The target is the imidazole glycerol phosphate synthase subunit HisF from Xylella fastidiosa.

Target sequence: MLSRRIIPCLDVRDGRVVKGVKFRDHVDMGDIVELALRYRDHGADELVFYDIGASPQGRSVDYRWVERVARLIDIPFCVAGGIGEVETARAVLHAGADKISINSPALRQPALISALAEAFGVQCVVVGIDSIREADGQWRVRCNTGDPDKTQALPLRTLDWIVEAQRLGAGEIVLNCMDSDGVRCGYDIAQLSQARALCQVPLVASGGAGDMQHFADVFHKADVDGALAASVFHSGAISIPGLKQFLREQQIEVRDV

Starting nanobody (VHH) binder, numbered sequentially along the chain: EVQLVESGGGVVQPGGSLRLSCAASGFKFDSSFPYWYRQAAGIERELIASILLTGLIFYADSVKGRFTISRDNSENTMYLQMNSLRAEDTGLYYCVKLNSLQRESKDGFLVWGQGTLVTVSS

The two are predicted to dock like this:
């Protein structure tokens, strides 16, 4: 049995971790490396940095923070946000990121998945998916999820997009189940189980984590390869060492702290 | 100037067949997510079929086994072959694609054709 991955997600702006409303006391602006080392020391298996400060206007994006992180941490990490073309991904991977993740750019230009896989290998390409259950019972892809007035379900069915993204060259899928996101009532087991059946590549659960049992449930019931969370880790509601102890007691294989 | 122009609608008897076409300009079908929708009078528009870049196809349960979606990339045209037509297939059939996902678009995320009418009656 391969070890399951516990993956904190950090929002980054201009090389600094952005203080969220519920992100308390532990984050100093400009200290992305300190927080990354803290999560590494606490036993995170991977990190995801979501760069919310990347300018779509085409300002020169400074990836020196990626270099700093890569120099100092010894766990894999993924950079997401603002990657709309092959040359941007090249800069991020050259700076030392292990993987890159795309969401909206893949929806705008699905062939970008294939271009990235061809240039860097499928193992470097993560496709992030925001999904919501519609009134007709179908899960559909959402875009512009950061703006409630602009968010719209696309006709694109989530399960079809998962298959399509893999056919185009995605090496990993991160499925964010929006109905569960921020609710802290658990990961969407039903959706993740169906996604699991369609994934030939690693599947990472996102959306709904609120306590340690939620992690055990998603690993046991949906057989995902990893679980991504942000607020429960940043707030201190769940410590990664405590979570890993709990998971091992539940017979879930995780890498030692 | 994205345009979608449907054709091939008409009047047909139950059990008959029609082939709808959607000619596209301003974009390529092999780089986008096109769809067929239909709308019967007084009913919400229904997504009935799609074909994705890799050839992955979706059909609504109401048409599965009777309708076939396809595309011709050299002609930039999408097709819907409709067989074993029933009275409940009567409606306006639309060719639809995802917009470029521009946040400020007044047209939302979908670009619609004008529709082609299919009438299934004796």
């Amino acid at each position: 049995m391969l070890s399951r991955r516990i993956i904190p997600c950090l929002d980054v702006r201009d090389g600094r971790v952005v203080k969220g409303v519920k992100f308390r006391d532990h984050v100093d602006m400009g200290d992305i490396v300190e927080l990354a080392l803290r999560y590494r020391d606490h036993g995170a298996d991977e990190l995801v940095f979501y760069d919310i400060g990347a300018s779509p206007q085409g300002r020169s994006v400074d990836y020196r923070w990626v270099e700093r992180v890569a120099r100092l941490i010894d766990i894999p990490f993924c950079v997401a946000g603002g990657i709309g073309e092959v040359e941007t991904a090249r800069a991020v991977l050259h700076a030392g990121a292990d993987k890159i993740s795309i969401n909206s750019p893949a929806l705008r230009q699905p062939a970008l998945i294939s271009a990235l896989a061809e240039a860097f290998g499928v193992q470097c390409v993560v496709v992030g998916i925001d999904s919501i259950r519609e009134a007709d019972g179908q899960w559909r892809v959402r875009c512009n999820t950061g703006d409630p007035d602009k968010t719209q379900a696309l006709p694109l069915r989530t399960l079809d997009w998962i298959v399509e993204a893999q056919r185009l060259g995605a090496g990993e899928i991160v499925l964010n189940c929006m109905d569960s996101d921020g609710v802290r009532c658990g990961y969407d087991i039903a959706q993740l189980s169906q996604a699991r059946a369609l994934c030939q590549v690693p599947l990472v659960a996102s959306g709904g984590a609120g306590d340690m049992q939620h992690f055990a449930d998603v690993f046991h019931k949906a057989d995902v390869d990893g679980a991504l969370a942000a607020s429960v880790f940043h707030s201190g509601a769940i410590s990664i060492p405590g979570l890993k102890q709990f998971l091992r007691e539940q017979q879930i294989e995780v890498r030692d702290v | 100037e994205v345009q979608l122009v449907e054709s091939g609608g008409g009047v047909v008897q139950p059990g008959g067949s029609l082939r709808l076409s959607c000619a596209a300009s301003g974009f390529k079908f092999d780089s986008s997510f096109p769809y067929w929708y239909r709308q019967a009078a007084g009913i919400e528009r229904e997504l009935i079929a799609s074909i994705l870049l890799t050839g992955l196809i979706f059909y609504a349960d109401s048409v599965k086994g009777r309708f076939t979606i396809s595309r011709d990339n050299s002609e930039n045209t999408m097709y819907l072959q409709m067989n074993s037509l029933r009275a409940e297939d009567t409606g306006l059939y639309y060719c639809v694609k995802l917009n470029s996902l521009q946040r400020e678009s007044k047209d939302g995320f979908l670009v619609w054709g004008q529709g082609t009418l299919v009438t299934v009656s004796s």

All structures and binding outcomes described here are computed predictions, not experimental measurements.

Trial 1. What happens when the binder takes Leu56Gly and Phe58Asn in its CDR2 loop, together with Phe109Pro in CDR3?

Result: The variant ranks worse than the starting design, which is kept. Leu56 rests against the target's Asp160, Val163 and Arg167, whereas glycine makes no lasting contact. Asn58 stays against target Arg157 and adds hydrogen bonds to it and to Asp160. Pro109 keeps the phenylalanine's contacts except for target Asn144. Nearby, binder Leu52 loses target Leu156, and binder Thr54 loses target Leu168. The lost nonpolar packing may outweigh the new hydrogen bonds, though no single mutation can be blamed.

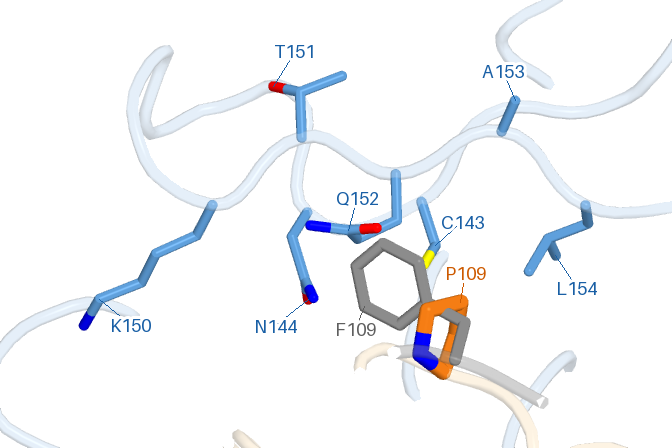
Phe109Pro, with the old side chain in gray, the new one in orange and target residues, including Cys143, Asn144, Gln152 and Leu154, in blue. Each close-up shows one of several predicted models, with close polar atoms joined by dashes; only those that persist from model to model count as bonds in the text.

Trial 2. How does Leu52Phe, in CDR2, affect the design?

Result: It ranks about the same, so the starting design stays. Leucine lies against the target's Leu156 and Glu164, and the larger ring keeps both while reaching Asp160. Binder Leu56 trades target Asp160 for Glu164, and binder Phe33 and Leu53 pick up target Leu107 and Ala111, respectively. The site appears to have room for an aromatic ring without rewarding it.

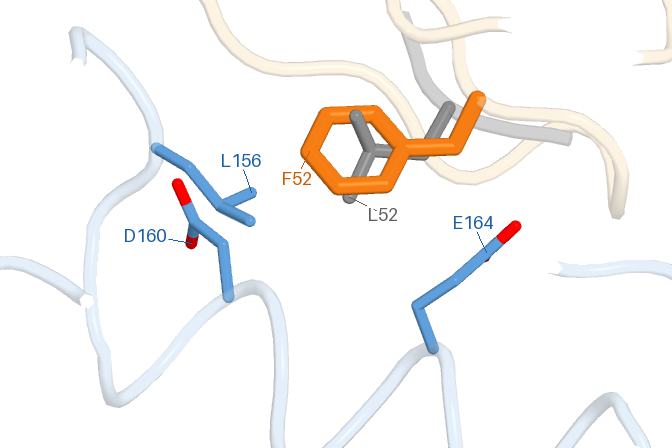
Leu52Phe beside target Leu156, Asp160 and Glu164.

Trial 3. What does Thr54Ser do in CDR2?

Result: The variant scores far below the starting design and is dropped. Thr54 sits against a target helix, hydrogen bonding to Glu164 and Arg167, making a backbone hydrogen bond to Glu164, and packing against both residues and Leu168. With serine, the binder cannot be placed reliably on the target. Serine keeps the hydroxyl but lacks the methyl group, which suggests that threonine's branched shape supplies packing or holds the hydroxyl in position.

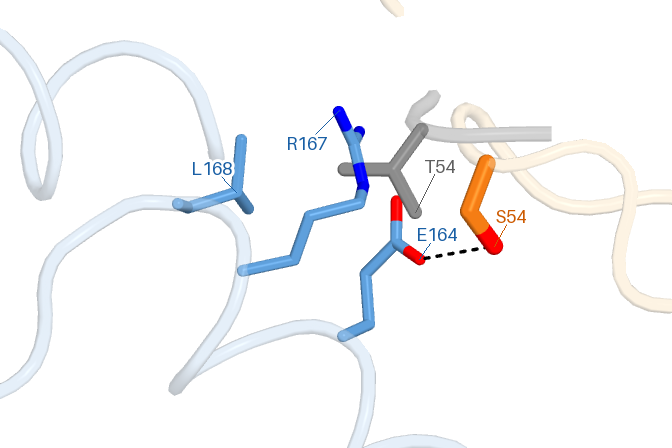
Thr54Ser with target Glu164, Arg167 and Leu168.

Trial 4. What follows from combining Tyr35Val in CDR1, Thr54Ala in CDR2 and Ser100Glu in CDR3?

Result: Predicted affinity decreases sharply, and the starting design remains the best so far. Before the change, Tyr35 lies against target Pro155, Thr54 bonds to target Glu164 and Arg167, and Ser100 only grazes target Arg108. The variant gives no trustworthy complex from which to read new contacts. Alanine cannot make threonine's side-chain hydrogen bonds, a plausible cost, but this trial does not separate the three mutations.

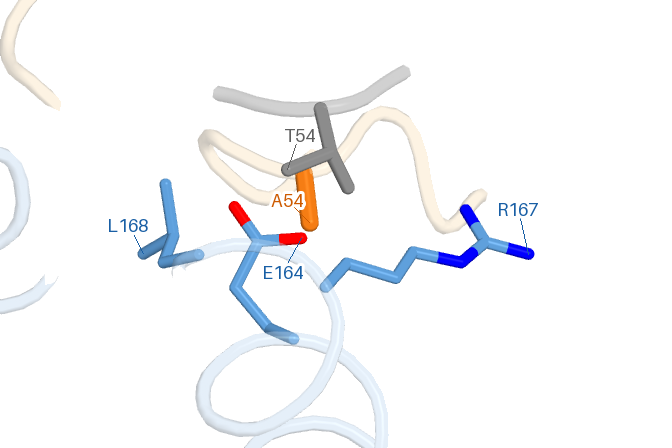
Thr54Ala near target Glu164, Arg167 and Leu168, with the variant laid onto the earlier design's pose.

Trial 5. How does the binder fare with Tyr35Val, Leu52Ile and Ser100Thr?

Result: It ranks far worse than the starting design, and none of the mutations is kept. Its position on the target is too uncertain to describe. Valine may be too short to replace Tyr35 against target Pro155, and isoleucine may fit differently from Leu52 against target Leu156 and Glu164. Tyr35Val is shared with the previous trial, which makes it a suspect, but both times it comes with other changes, including one at binder position 100.

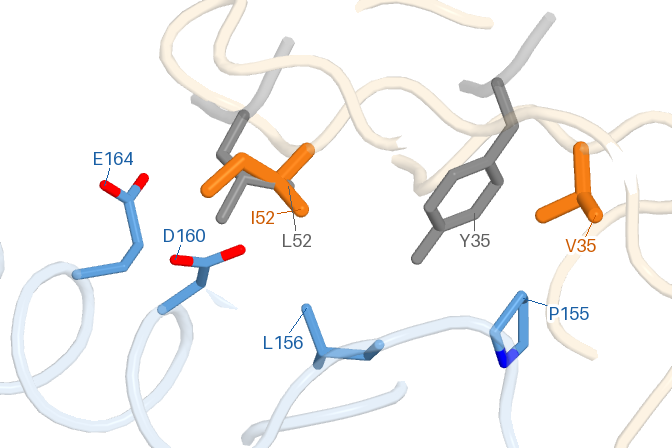
Leu52Ile and Tyr35Val with target Pro155, Leu156, Asp160 and Glu164.

Trial 6. What is the effect of Ser100Val, Gln102Glu and Glu104Asp, all in CDR3?

Result: The variant scores above the starting design and becomes the best design so far, carrying all three mutations forward. Where serine only brushes target Arg108, Val100 packs against both Leu107 and Arg108. Glu102 also reaches target Arg108, while the glutamine it replaces has no stable partner. Binder position 104 makes no lasting contact before or after, and binder Phe33 gains target Leu107. A nonpolar group beside the leucine and an acid near the arginine both make chemical sense, but the gain belongs to the set.

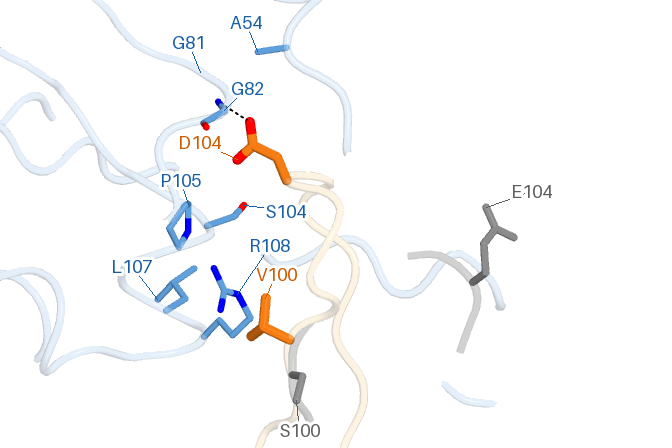
Glu104Asp and Ser100Val with target residues including Ala54, Ser104, Leu107 and Arg108, the old binder laid onto the new pose.

Trial 7. What happens with Gly55Ala in CDR2?

Result: Predicted affinity is essentially unchanged from the best design so far, and glycine stays. Gly55 makes only glancing contact with target Arg167, and alanine holds no steady contact at all. The binder shifts on the target, and its Asp104 comes against target Lys150, with no net benefit.

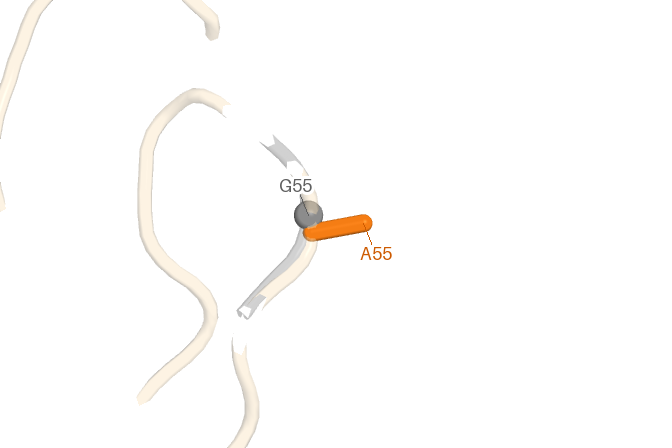
Gly55Ala, with no target residue close enough to be drawn.

Trial 8. What does Thr54Ala do on its own?

Result: It ranks far worse than the best design so far, so threonine is retained. Alanine lacks the hydroxyl and methyl groups that Thr54 presents to the target's Glu164, Arg167 and Leu168, and no dependable binding arrangement emerges. This mutation is thus enough by itself to cause a large loss. Together with the serine result, it suggests that the site needs threonine's shape as well as its hydrogen bonding.

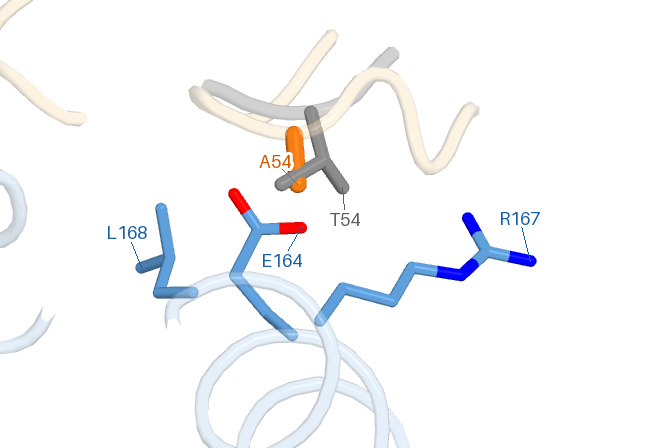
Thr54Ala beside target Glu164, Arg167 and Leu168.

Trial 9. How does the design respond to Lys106Ser in CDR3?

Result: The variant scores about level with the best design so far and is not adopted. Lys106 has no persistent contact with the target, and serine only skims target Asn144. Neither the length nor the positive charge of this side chain seems to matter much to the interface.

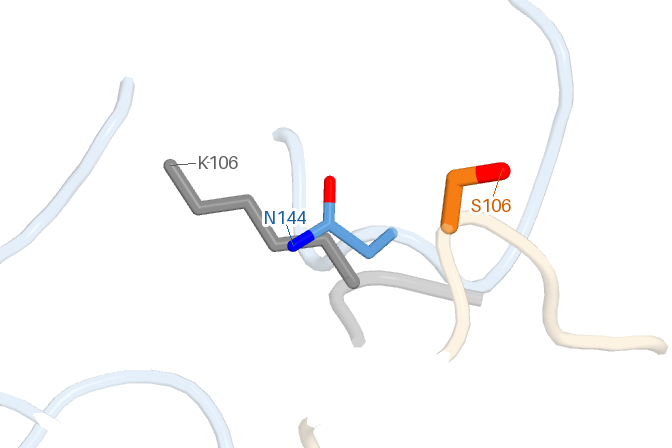
Lys106Ser near target Asn144, with the old binder laid onto the new pose.

Trial 10. What comes of Phe58Lys in CDR2?

Result: Predicted affinity decreases greatly, and the best design so far keeps Phe58. The ring lies against target Arg157. Lysine gives up that contact to form a salt bridge with target Asp160, while binder Leu56 loses target Val163. An aromatic face can pair favorably with arginine, whereas another positive charge may be repelled by it. The new salt bridge apparently cannot pay for the lost packing.

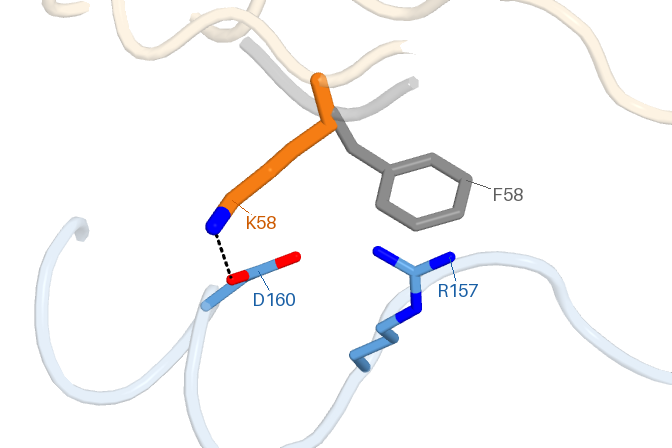
Phe58Lys with target Arg157 and Asp160.

Trial 11. How does Phe33Ile, in CDR1, affect the design?

Result: It ranks better, and Ile33 becomes part of the best design so far. Phenylalanine touches the target's Leu107, Pro110, Leu156 and Trp161, of which isoleucine keeps only Pro110 and Leu156. Elsewhere, binder Glu102 forms a salt bridge with target Arg108, and binder Leu53 loses target Leu168. The smaller hydrophobic side chain may let the loops settle more comfortably, although the contacts alone do not clearly explain the gain.

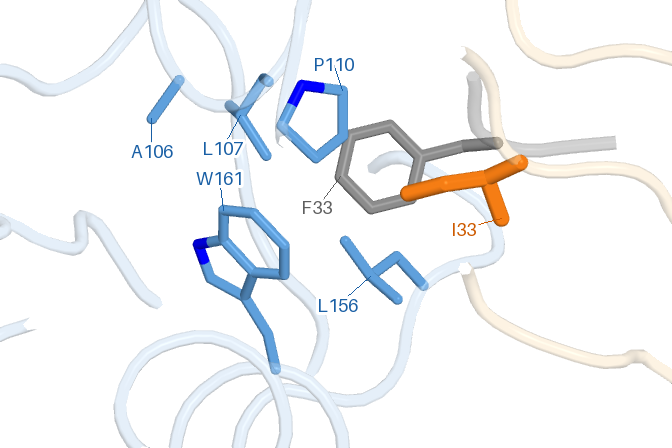
Phe33Ile among target Ala106, Leu107, Pro110, Leu156 and Trp161.

Trial 12. What does Leu53Ile do in CDR2?

Result: The variant ranks roughly even with the best design so far, and leucine stays. Both residues pack against target Pro110 and make a backbone hydrogen bond to target Glu164. Isoleucine loses target Ala111, and the salt bridge from binder Glu102 to target Arg108 also disappears. The swap may be tolerated because it preserves the backbone bond and a similar nonpolar bulk.

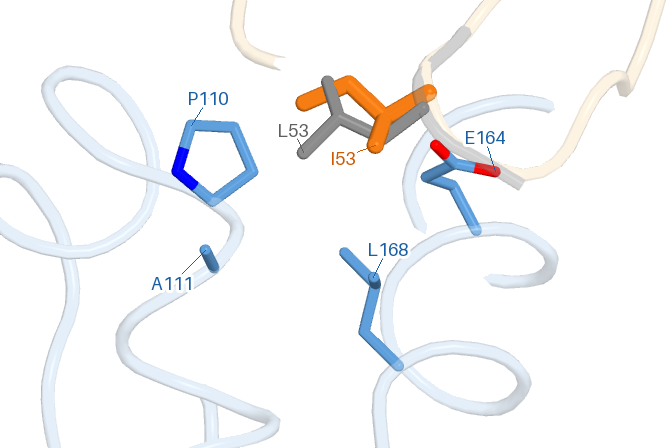
Leu53Ile with target Pro110, Ala111, Glu164 and Leu168.

Trial 13. What happens when Glu102Gln returns this CDR3 position to its starting residue?

Result: Predicted affinity holds about steady, and the best design so far keeps Glu102. Glutamate packs against target Arg108 and forms a salt bridge with it, while neutral glutamine finds no lasting partner. Binder Leu53 regains target Leu168. The charge pair seems to add little, as is common when water competes for charged groups.

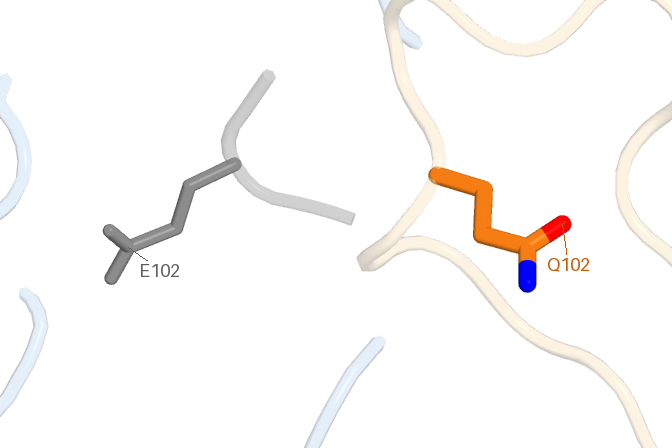
Glu102Gln, with the old binder laid onto the new pose and no target residue near enough to be drawn.

Trial 14. What is the effect of Leu101Pro in CDR3?

Result: Predicted affinity increases, making this variant the best design so far. In the preceding design Leu101 has only marginal contact with target Arg108, whereas Pro101 makes a backbone hydrogen bond to it. Binder Glu102 stops packing against that arginine but keeps its salt bridge. Proline restricts the backbone and has no amide hydrogen to donate, so it may help by holding a carbonyl where the arginine can reach it.

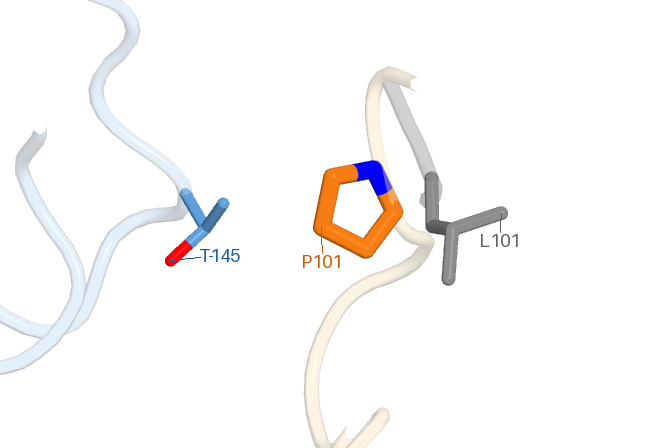
Leu101Pro with target Thr145.

Trial 15. How does Glu102Gln fare with Pro101 beside it?

Result: It scores about the same as the best design so far, so Glu102 again remains. Glutamine replaces the salt bridge to target Arg108 with simple packing against the same residue. A neutral outcome in two backgrounds strengthens the inference that binder position 102 does not need a negative charge.

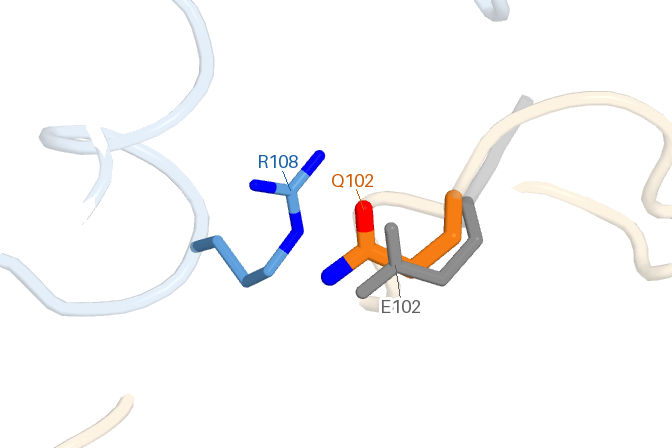
Glu102Gln beside target Arg108.

Trial 16. What follows from Ser105Glu in CDR3?

Result: The variant scores below the best design so far and is set aside. Neither serine nor glutamate makes sustained contact with the target here. However, binder Glu102 exchanges its salt bridge to target Arg108 for packing, and binder Phe109 loses target Thr145. Since that salt bridge appears dispensable, its loss is an unlikely explanation. Another acid near the binder's Glu102 and Asp104 may disturb the loop, but the contacts leave the cause open.

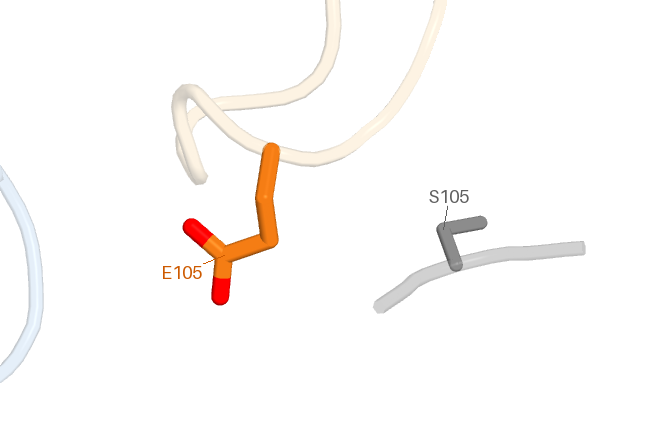
Ser105Glu, with the old binder laid onto the new pose and no target residue close enough to be drawn.

Trial 17. What happens when Ser31Trp and Ile33Val in CDR1 are combined with Val100Gln in CDR3?

Result: The variant ranks far worse, leaving the best design so far unchanged. In that design, Ser31 lightly brushes target Arg108, Gln109 and Pro110, and Ile33 sits against target Pro110 and Leu156. Val100 packs against target Leu107 and Arg108, with a backbone hydrogen bond to the latter. The variant has no reliably modelled position. Tryptophan might crowd the surface, valine might underfill isoleucine's place, and glutamine might suit a nonpolar contact poorly, but these effects cannot be told apart.

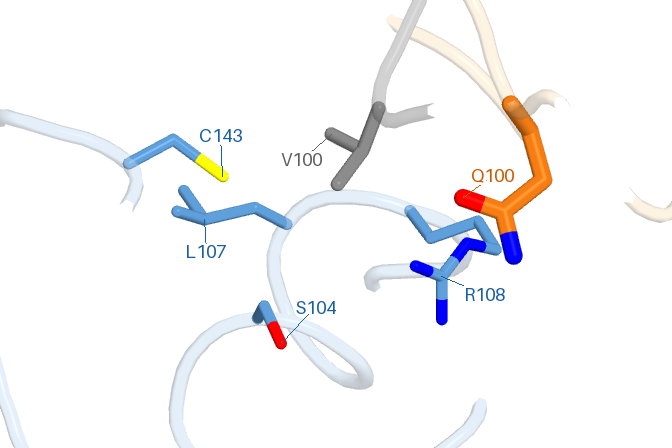
Val100Gln near target Ser104, Leu107, Arg108 and Cys143, with the variant laid onto the earlier design's pose.

The best design overall comes from trial 14. It carries Phe33Ile, Ser100Val, Leu101Pro, Gln102Glu and Glu104Asp, ranks far better than the starting design, and has a confidently predicted interface.

Final sequence: EVQLVESGGGVVQPGGSLRLSCAASGFKFDSSIPYWYRQAAGIERELIASILLTGLIFYADSVKGRFTISRDNSENTMYLQMNSLRAEDTGLYYCVKLNVPERDSKDGFLVWGQGTLVTVSS

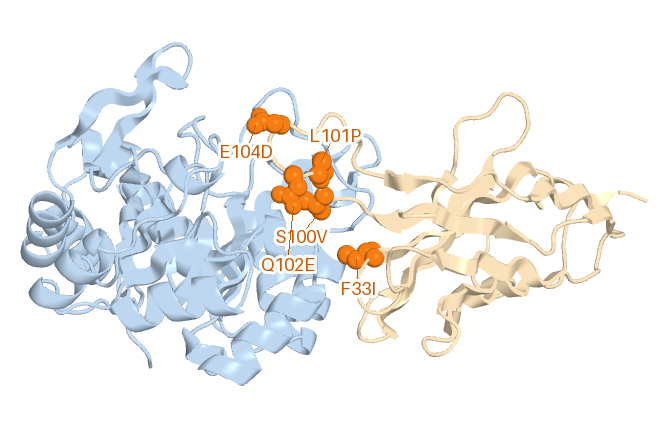
The whole final complex, with the target in pale blue, the binder in pale orange and the side chains that differ from the start as orange spheres.

Against this target, the predictions favor a binder whose CDR2 grips the helix bearing Glu164 and Arg167. Binder position 54 calls for threonine, with both its hydroxyl and its methyl group, and position 58 does best with an aromatic ring against target Arg157. The binder's Leu52, Leu53 and Leu56 supply the surrounding nonpolar packing, with phenylalanine tolerated at 52 and isoleucine at 53.

In CDR1, the predictions prefer isoleucine to phenylalanine at 33, against target Pro110 and Leu156. In CDR3, they favor proline at 101, bonded through its backbone to target Arg108. Binder Val100 fits against target Leu107 and Arg108, although its benefit is seen only in combination. The binder's Tyr35 and Leu110 cover target Pro155, and its Leu98 and Phe109 cover target Leu154. These large side chains are plausible ones to keep, but none is tested alone.

The predictions disfavor trimming binder Thr54, placing lysine at 58 or adding glutamate at 105, and combinations that shrink Tyr35 or Leu56 also score lower. Overall, they favor well-fitted nonpolar side chains and well-placed hydrogen bonds over extra contacts or salt bridges for their own sake.